The target is a type II toxin-antitoxin system PemK/MazF family toxin from Enterobacterales.

Target sequence: MAINFNPLPAAGDIVWCHFPQHEELGQPGPKPRPGLILNAFPALQAVLIAYGTSQKTGPGQVYPGEFVIDEQLDTAGLCRPIKFDLNKIEKLPFTADWFQIAPGFEKKRPLPKMGVLPPAFVSVMRSAWQNRT

Starting nanobody, numbered sequentially along the chain: EVQLVESGGRLVRTGGSLRLSCAASGLTDDPYLMSWFRQAPGKEREVVADILDQGPLTWHADFVKGRFTISRDNAKNTVYLQMNSLKPEDTAVYYCARRGVRRGSPVKHWGQGTQVTVSS

Here is the predicted structure of the unmutated complex.
């Protein structure tokens, strides 16, 4: 039985996730990375989450369906710019198999949540969603 | 079992406005997109707009951008298509549909359709 994390995150939360590799969607990814929560499903103990990466975040490296958080990093719980790819979304159980306690947070609040999508990036995310391929 | 019931289609003049409704029942907890498709006489069905379960993330086809807006009332399990600046080319049967969250996923459930006719 996988250990559940509670409470479930909300849409817009940024969490530390073993996002699966494309080749093995049924298996947690080998390393954790930031994920952007799009929705939560309490009856399923699950979330809908978008892939995040620190790679290729510069000008000319952001494609349709992608956006970068490069400001207000402390609000987002990030130590560097992160690109979220809204073309890569998965429904994952919100358990210790798929998620990890966020780095640098107090041990007495052992949750995967790192931070939130800063309000300034809500319109940016919505534009990226519109441009998905 | 999922059931989708469209309403609101009617005759309107060019430049007019119309709001379609899709009442959904029997929905599961799986994540999904609710979509509006349309089928003009002699043409294939084409996707018009999508909304992710419980919004607010939406997608609109280029040919309706700025004129049509998909929205949702989660309390009523109802999806809307607000259609403004209607053109004769918008004449079609409009279908509500439920499909997987990836864009381009096959439709799992169709509604019966509602006729929209735009006259000059």
């Amino acid at each position: 039985m996988a250990i559940n994390f509670n409470p479930l995150p909300a849409a817009g939360d940024i969490v530390w996730c073993h996002f699966p590799q494309h080749e093995e969607l049924g298996q947690p990814g080998p390393k954790p990375r930031p994920g952007l929560i799009l929705n939560a499903f309490p009856a399923l103990q699950a979330v809908l989450i978008a892939y995040g990466t620190s790679q290729k975040t510069g000008p000319g490296q952001v494609y349709p369906g992608e956006f970068v958080i490069d400001e207000q990093l402390d609000t987002a719980g990030l130590c560097r710019p992160i690109k979220f790819d809204l073309n890569k979304i998965e429904k994952l159980p919100f358990t210790a198999d798929w998620f990890q306690i966020a780095p640098g947070f107090e041990k007495k609040r052992p949750l995967p949540k790192m931070g939130v999508l800063p309000p300034a990036f809500v319109s940016v995310m919505r534009s990226a969603w519109q441009n998905r391929t | 079992e999922v059931q989708l019931v469209e309403s609101g289609g009617r005759l309107v003049r060019t430049g007019g406005s119309l709001r379609l409704s899709c009442a959904a029942s029997g929905l599961t907890d799986d994540p999904y997109l609710m979509s509006w498709f349309r089928q003009a006489p002699g043409k294939e069905r084409e996707v018009v707009a999508d909304i992710l379960d419980q919004g607010p993330l939406t997608w609109h086809a280029d040919f309706v951008k700025g004129r049509f807006t998909i929205s949702r009332d989660n309390a009523k399990n109802t999806v809307y298509l607000q259609m403004n600046s209607l053109k004769p080319e918008d004449t079609a049967v409009y279908y509500c549909a439920r499909r997987g969250v990836r864009r381009g996923s096959p439709v799992k459930h169709w509604g019966q359709g509602t006729q929209v006719t735009v006259s000059s």

Every structure and binding effect here is predicted from computer models rather than measured.

## Positions 57 and 58

Do Leu57→Ile and Thr58→Gly in CDR2 disrupt the binder's association with the target? Yes, predicted association suffers. Leu57 originally rests against target Trp129, while Thr58 only grazes the target. The variant has no reliable pose, so contacts cannot tell us which substitution is responsible.

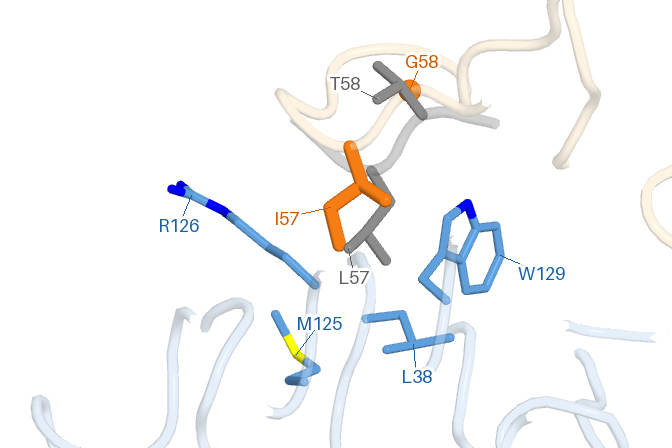
Leu57→Ile and Thr58→Gly overlaid on the earlier pose near target Met125 and Trp129, with old side chains gray, new ones orange and target residues blue. Each close-up shows one of several predicted models, with close polar atoms joined by dashes; the description keeps to bonds found in a majority of the models.

## Positions 59 and 101

Can the variant with Trp59→Leu and Val101→Ala out-bind the running best, still the starting design? No, it is predicted to fall short. Trp59 lies against target Gln130, and Val101 brushes target Leu48, Ile89 and Arg132. With both side chains smaller, no convincing pose emerges, perhaps because too much nonpolar surface is gone.

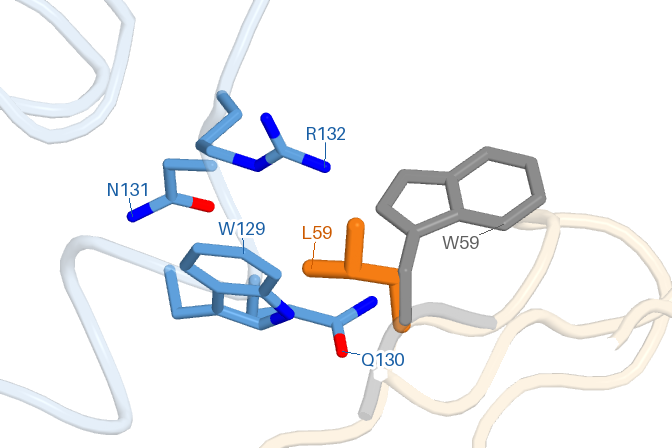
Trp59→Leu overlaid on the earlier pose beside target Trp129, Gln130 and Arg132.

## Valine at 29

Will the target be bound less tightly after Asp29→Val? No, about equally tightly in the model. Either side chain at this CDR1 position leans on target Leu44, suggesting that the charge matters little here. The starting design stays.

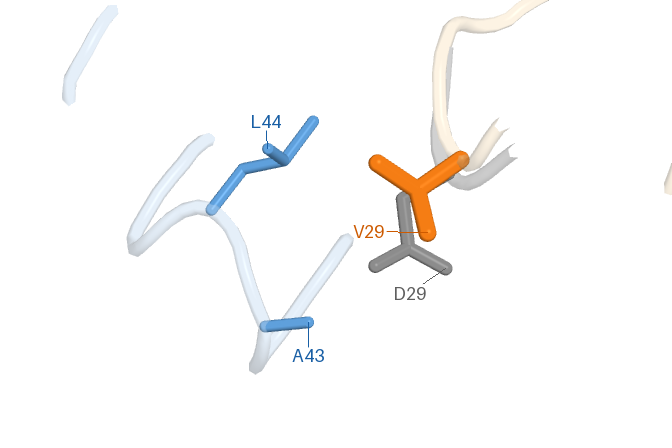
Asp29→Val beside target Ala43 and Leu44.

## Positions 30 and 53

Are Asp30→Pro and Asp53→Gln harmful or helpful to the complex? Helpful, by prediction, and both enter the running best. Position 30 trades a salt bridge with target Lys91 for a backbone hydrogen bond to it, and the proline ring settles against target Phe41 and Leu44. Position 53 loses its backbone hydrogen bond to target Asn39.

Elsewhere, binder Gln54 and Leu57 pick up target Phe41 and Met125 respectively, while binder Asp29 leaves target Leu44. The new nonpolar packing may outweigh the losses, though neither substitution can take sole credit.

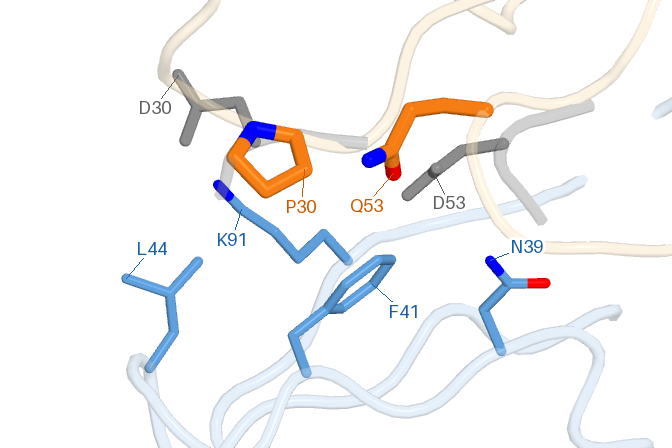
Asp30→Pro and Asp53→Gln with target Asn39, Phe41, Leu44 and Lys91.

## Serine at 29

What's the verdict on Asp29→Ser? Neutral: predicted binding is essentially unchanged, so Asp29 stays. By now it only skims target Lys91, and serine makes no lasting contact. Binder Gln53 and Arg102 gain hydrogen bonds and Gln54 loses its packing, with no apparent net benefit.

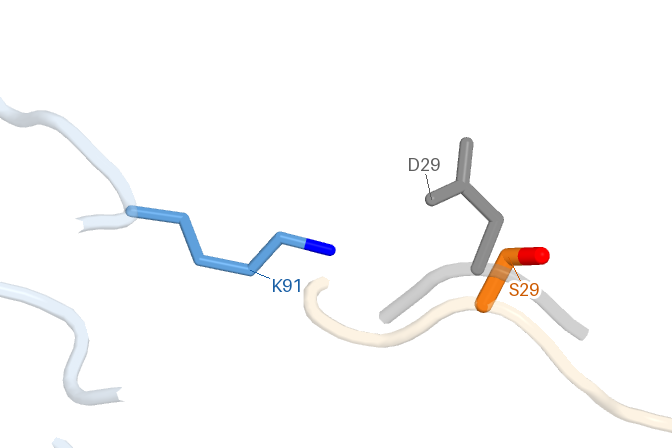
Asp29→Ser near target Lys91.

## Positions 52 and 57

Would Leu52→Ile with Leu57→Gly be a step backward? Yes, predicted binding worsens sharply. Both leucines touch target Trp129, with Leu52 also reaching target Leu48 and Leu57 target Met125. Reshaping one and removing the other's side chain plausibly breaks up this hydrophobic cluster, and the variant cannot be placed reliably.

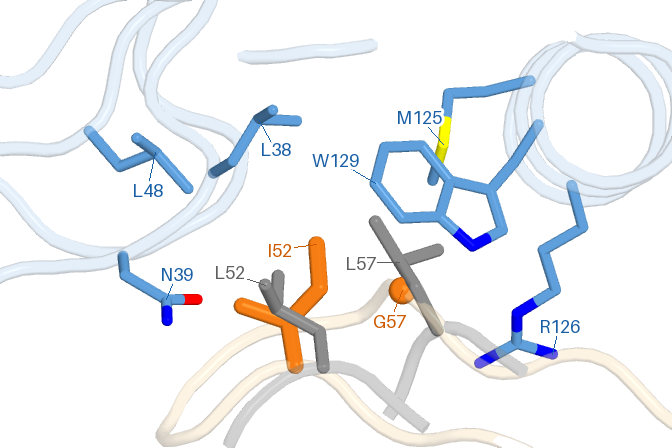
Leu52→Ile and Leu57→Gly among target Leu38, Leu48, Met125 and Trp129.

## Positions 30 and 31

Do Pro30→Asp and Pro31→Asp disrupt association with the target? Yes, the model has it weakening. Together the prolines cover target Phe41, Leu44, Leu48 and Lys91, whereas Asp30 makes only glancing contact and Asp31 holds none. Carboxylates seem a poor match for this largely greasy patch, even with a lysine nearby.

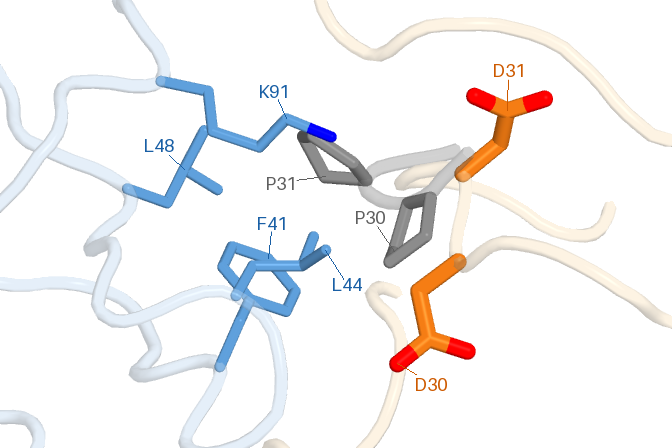
Pro30→Asp and Pro31→Asp with target Phe41, Leu44, Leu48 and Lys91.

## Positions 52 and 103

Can the variant with Leu52→Tyr and Arg103→Leu out-bind the running best? No, it is predicted to fall far short, and its pose is uncertain. Tyrosine may be too bulky for Leu52's place against target Leu48 and Trp129. Leucine at 103, meanwhile, lacks the polar side chain that lets arginine hydrogen-bond to the backbone of target Thr133. Either could contribute.

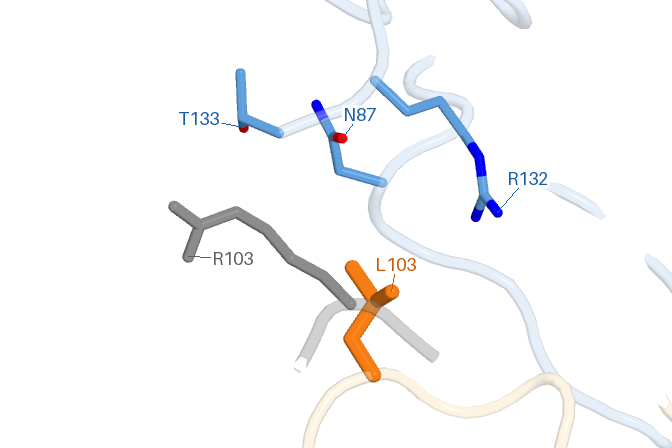
Arg103→Leu overlaid on the earlier pose near target Asn87, Arg132 and Thr133.

## Aspartate at 101

Will the target be bound less tightly after Val101→Asp? Yes, much less tightly, according to the prediction. In the running best, this CDR3 valine nestles against target Ile89 and makes a backbone hydrogen bond to target Arg132. Aspartate yields no dependable pose, probably because pressing a charge against a nonpolar surface is costly.

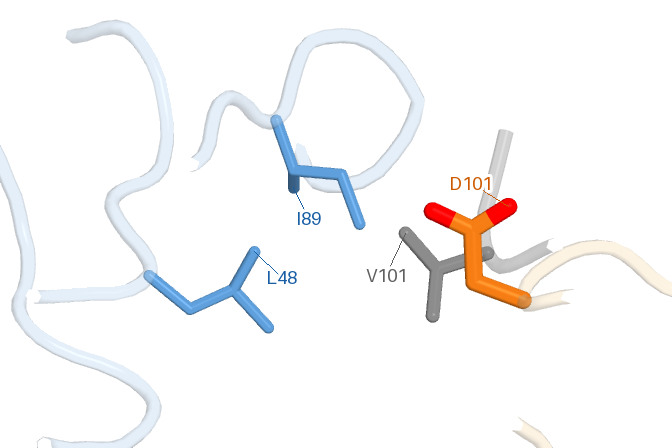
Val101→Asp beside target Leu48 and Ile89.

## Positions 31 and 56

Are Pro31→Ile and Pro56→Asp harmful or helpful to the complex? Harmful, in the model. Ile31 loses proline's contacts with target Phe41, Leu48 and Lys91, and binder Pro30 loses its hydrogen bond to that lysine. Position 56 hardly reaches target Arg126 either way. This hints that position 31 needs proline's shape as well as its greasiness, though the substitutions are not separated.

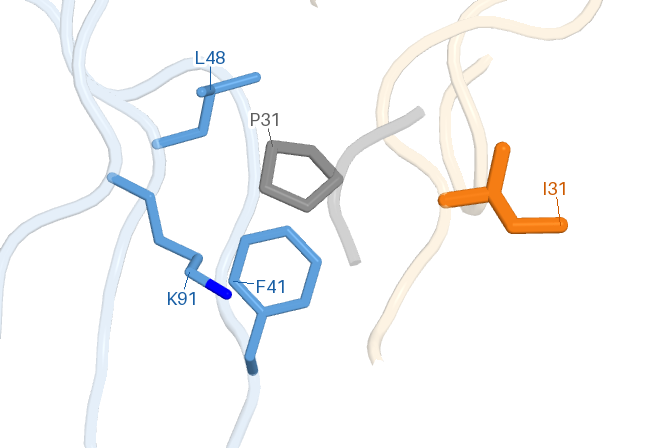
Pro31→Ile with target Phe41, Leu48 and Lys91.

## Asparagine at 52

What's the verdict on Leu52→Asn? Strongly unfavourable, with far weaker predicted binding and no trustworthy pose. Asparagine is close to leucine in size, so its polar amide is the likely problem beside hydrophobic target Leu48 and Trp129. Since the isoleucine and tyrosine variants also fare badly, albeit with partner substitutions, shape may matter too.

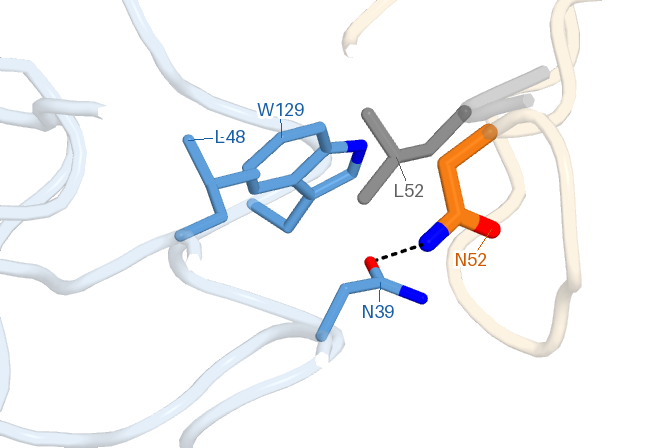
Leu52→Asn near target Asn39, Leu48 and Trp129.

## Glycine at 56

Would Pro56→Gly be a step backward? No, it is a predicted step forward and becomes the running best. The contacts don't explain why: proline merely grazes target Arg126, glycine touches nothing consistently, and binder Gln54 leaves target Phe41. Removing proline's backbone constraint may let CDR2 sit more comfortably.

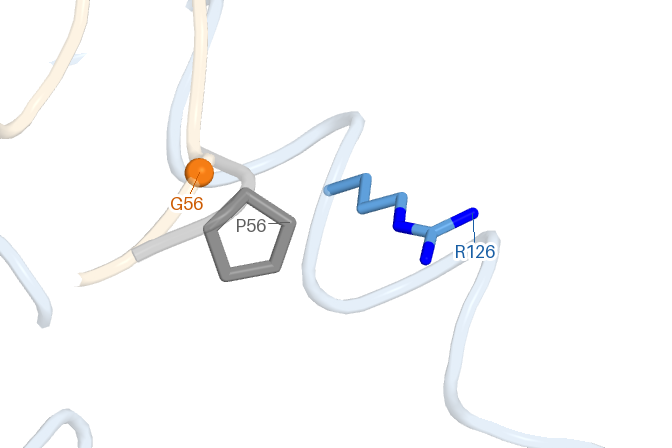
Pro56→Gly near target Arg126.

## Asparagine at 54

Does Gln54→Asn disrupt association with the target? No, predicted association is greatly strengthened, and Asn54 joins the running best. Glutamine only brushes target Asn39. Asparagine packs against it, hydrogen-bonds to it and also bonds to the backbone of target Leu38. Being one methylene shorter apparently puts the amide within reach of both partners, even as binder Leu52 slips off target Trp129.

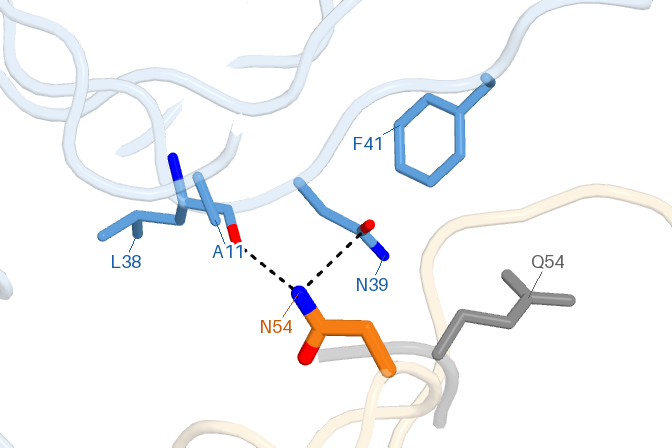
Gln54→Asn with target Ala11, Leu38, Asn39 and Phe41.

## Positions 54 and 105

Can the variant with Asn54→Gly and Ser105→Gly out-bind the running best? No, its computed binding falls far short. Glycine at 54 gives up the amide's hydrogen bonds to target Leu38 and Asn39, while position 105 has no stable contact before or after. That makes position 54 the likelier cause, although an effect on CDR3 flexibility remains possible.

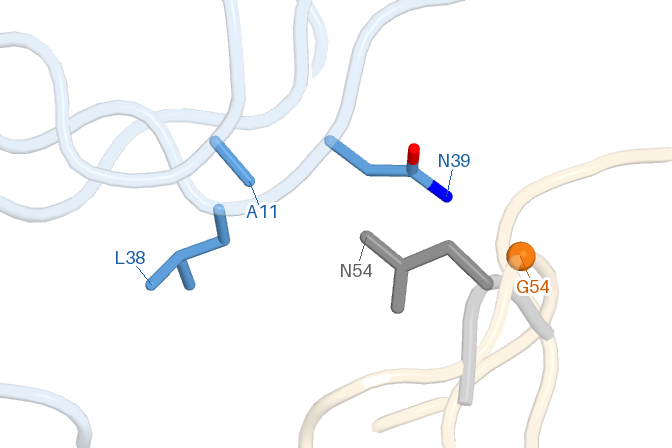
Asn54→Gly beside target Ala11, Leu38 and Asn39.

## Positions 56 and 102

Will the target be bound less tightly after Gly56→Phe and Arg102→Lys? No, it is expected to be bound more tightly, and both are kept. Where glycine offered almost nothing, the phenyl ring spreads over target Ala11, Leu38 and Met125. Lys102 retains arginine's salt bridge to target Glu90 but drops its hydrogen bond to the backbone of target Ile89.

Binder Leu52 and Val101 also gain packing on target Leu38 and Leu48 respectively, while binder Asp29 loses a salt bridge it had formed with target Lys91. Added hydrophobic contact is a plausible explanation, but the gain belongs to the pair.

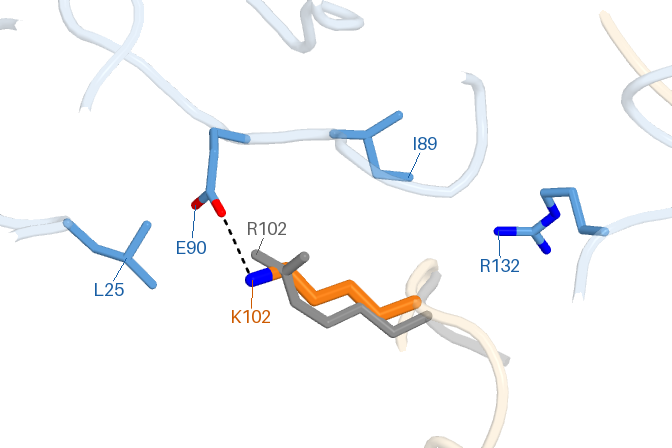
Arg102→Lys near target Ile89, Glu90 and Arg132.

## Glutamine at 54

Is Asn54→Gln harmful or helpful to the complex? Very harmful, the model predicts. Glutamine still rests on target Asn39, but the hydrogen bonds to that residue and to target Leu38 disappear. Binder Leu52 and Phe56 also lose hold of Leu38. The amide is the same, so its reach appears decisive.

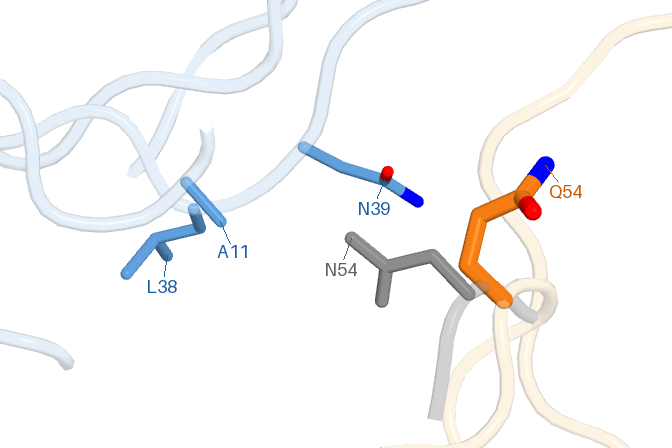
Asn54→Gln with target Ala11, Leu38 and Asn39.

## Positions 30 and 56

What's the verdict on Pro30→Leu with Phe56→Ile? Unfavourable, with weaker predicted binding. Leu30 only skims proline's partners, target Phe41, Leu44 and Lys91. Ile56 leaves phenylalanine's hydrophobic patch for packing and a backbone hydrogen bond with target Arg126, and binder Asn54 loses its grip on target Asn39. New contacts from binder Asp29 to target Phe41 and Ala43 apparently cannot compensate.

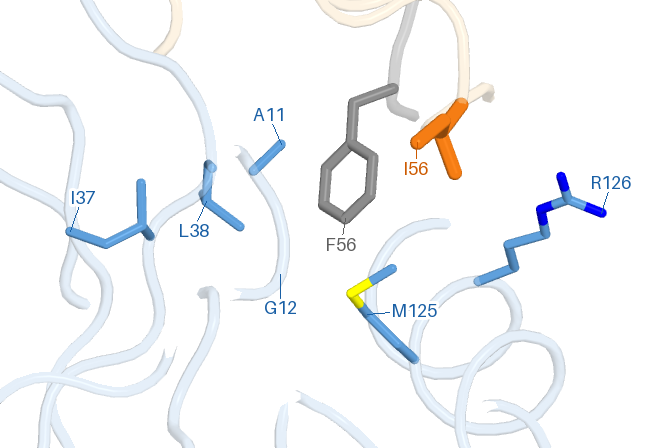
Phe56→Ile among target Ala11, Leu38, Met125 and Arg126.

## What this target wants

The overall best carries Asp30→Pro, Asp53→Gln, Gln54→Asn, Pro56→Phe (by way of glycine) and Arg102→Lys. Its interface is confidently modelled, and it is predicted to bind far better than the starting nanobody.

Its sequence: EVQLVESGGRLVRTGGSLRLSCAASGLTDPPYLMSWFRQAPGKEREVVADILQNGFLTWHADFVKGRFTISRDNAKNTVYLQMNSLKPEDTAVYYCARRGVKRGSPVKHWGQGTQVTVSS

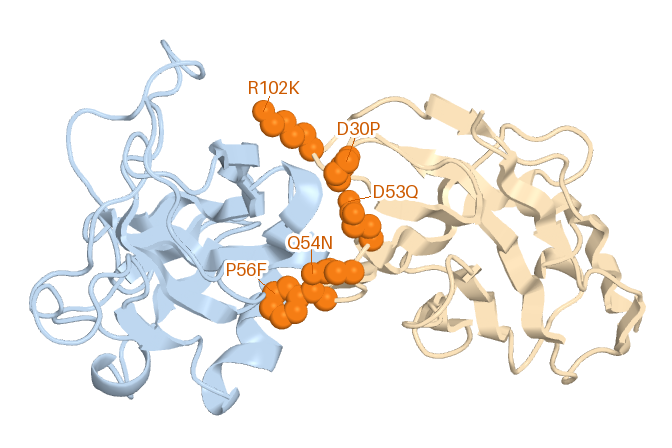
The whole final complex, with the target pale blue, the binder pale orange and side chains that differ from the start as orange spheres.

The predictions favour close-fitting nonpolar side chains around a precisely placed amide. That amide is binder Asn54, bonding to target Asn39 and the Leu38 backbone. Around it, they favour Leu52, Phe56 and Leu57 on the target surface formed by Ala11, Leu38, Met125 and Trp129, plus prolines at 30 and 31 against target Phe41 and its neighbours. Binder Trp59 holds target Gln130, nonpolar Val101 covers target Leu48 and Ile89, and a positive charge at 102 meets target Glu90.

The evidence is clearest at binder positions 52, 54 and 101, where single substitutions have large effects; most other preferences rest on paired changes, and position 29 looks tolerant. The predictions argue against a polar side chain at 52, aspartate at 101 or at 30 and 31 together, trimming the hydrophobic contacts, and either lengthening or removing the side chain at 54.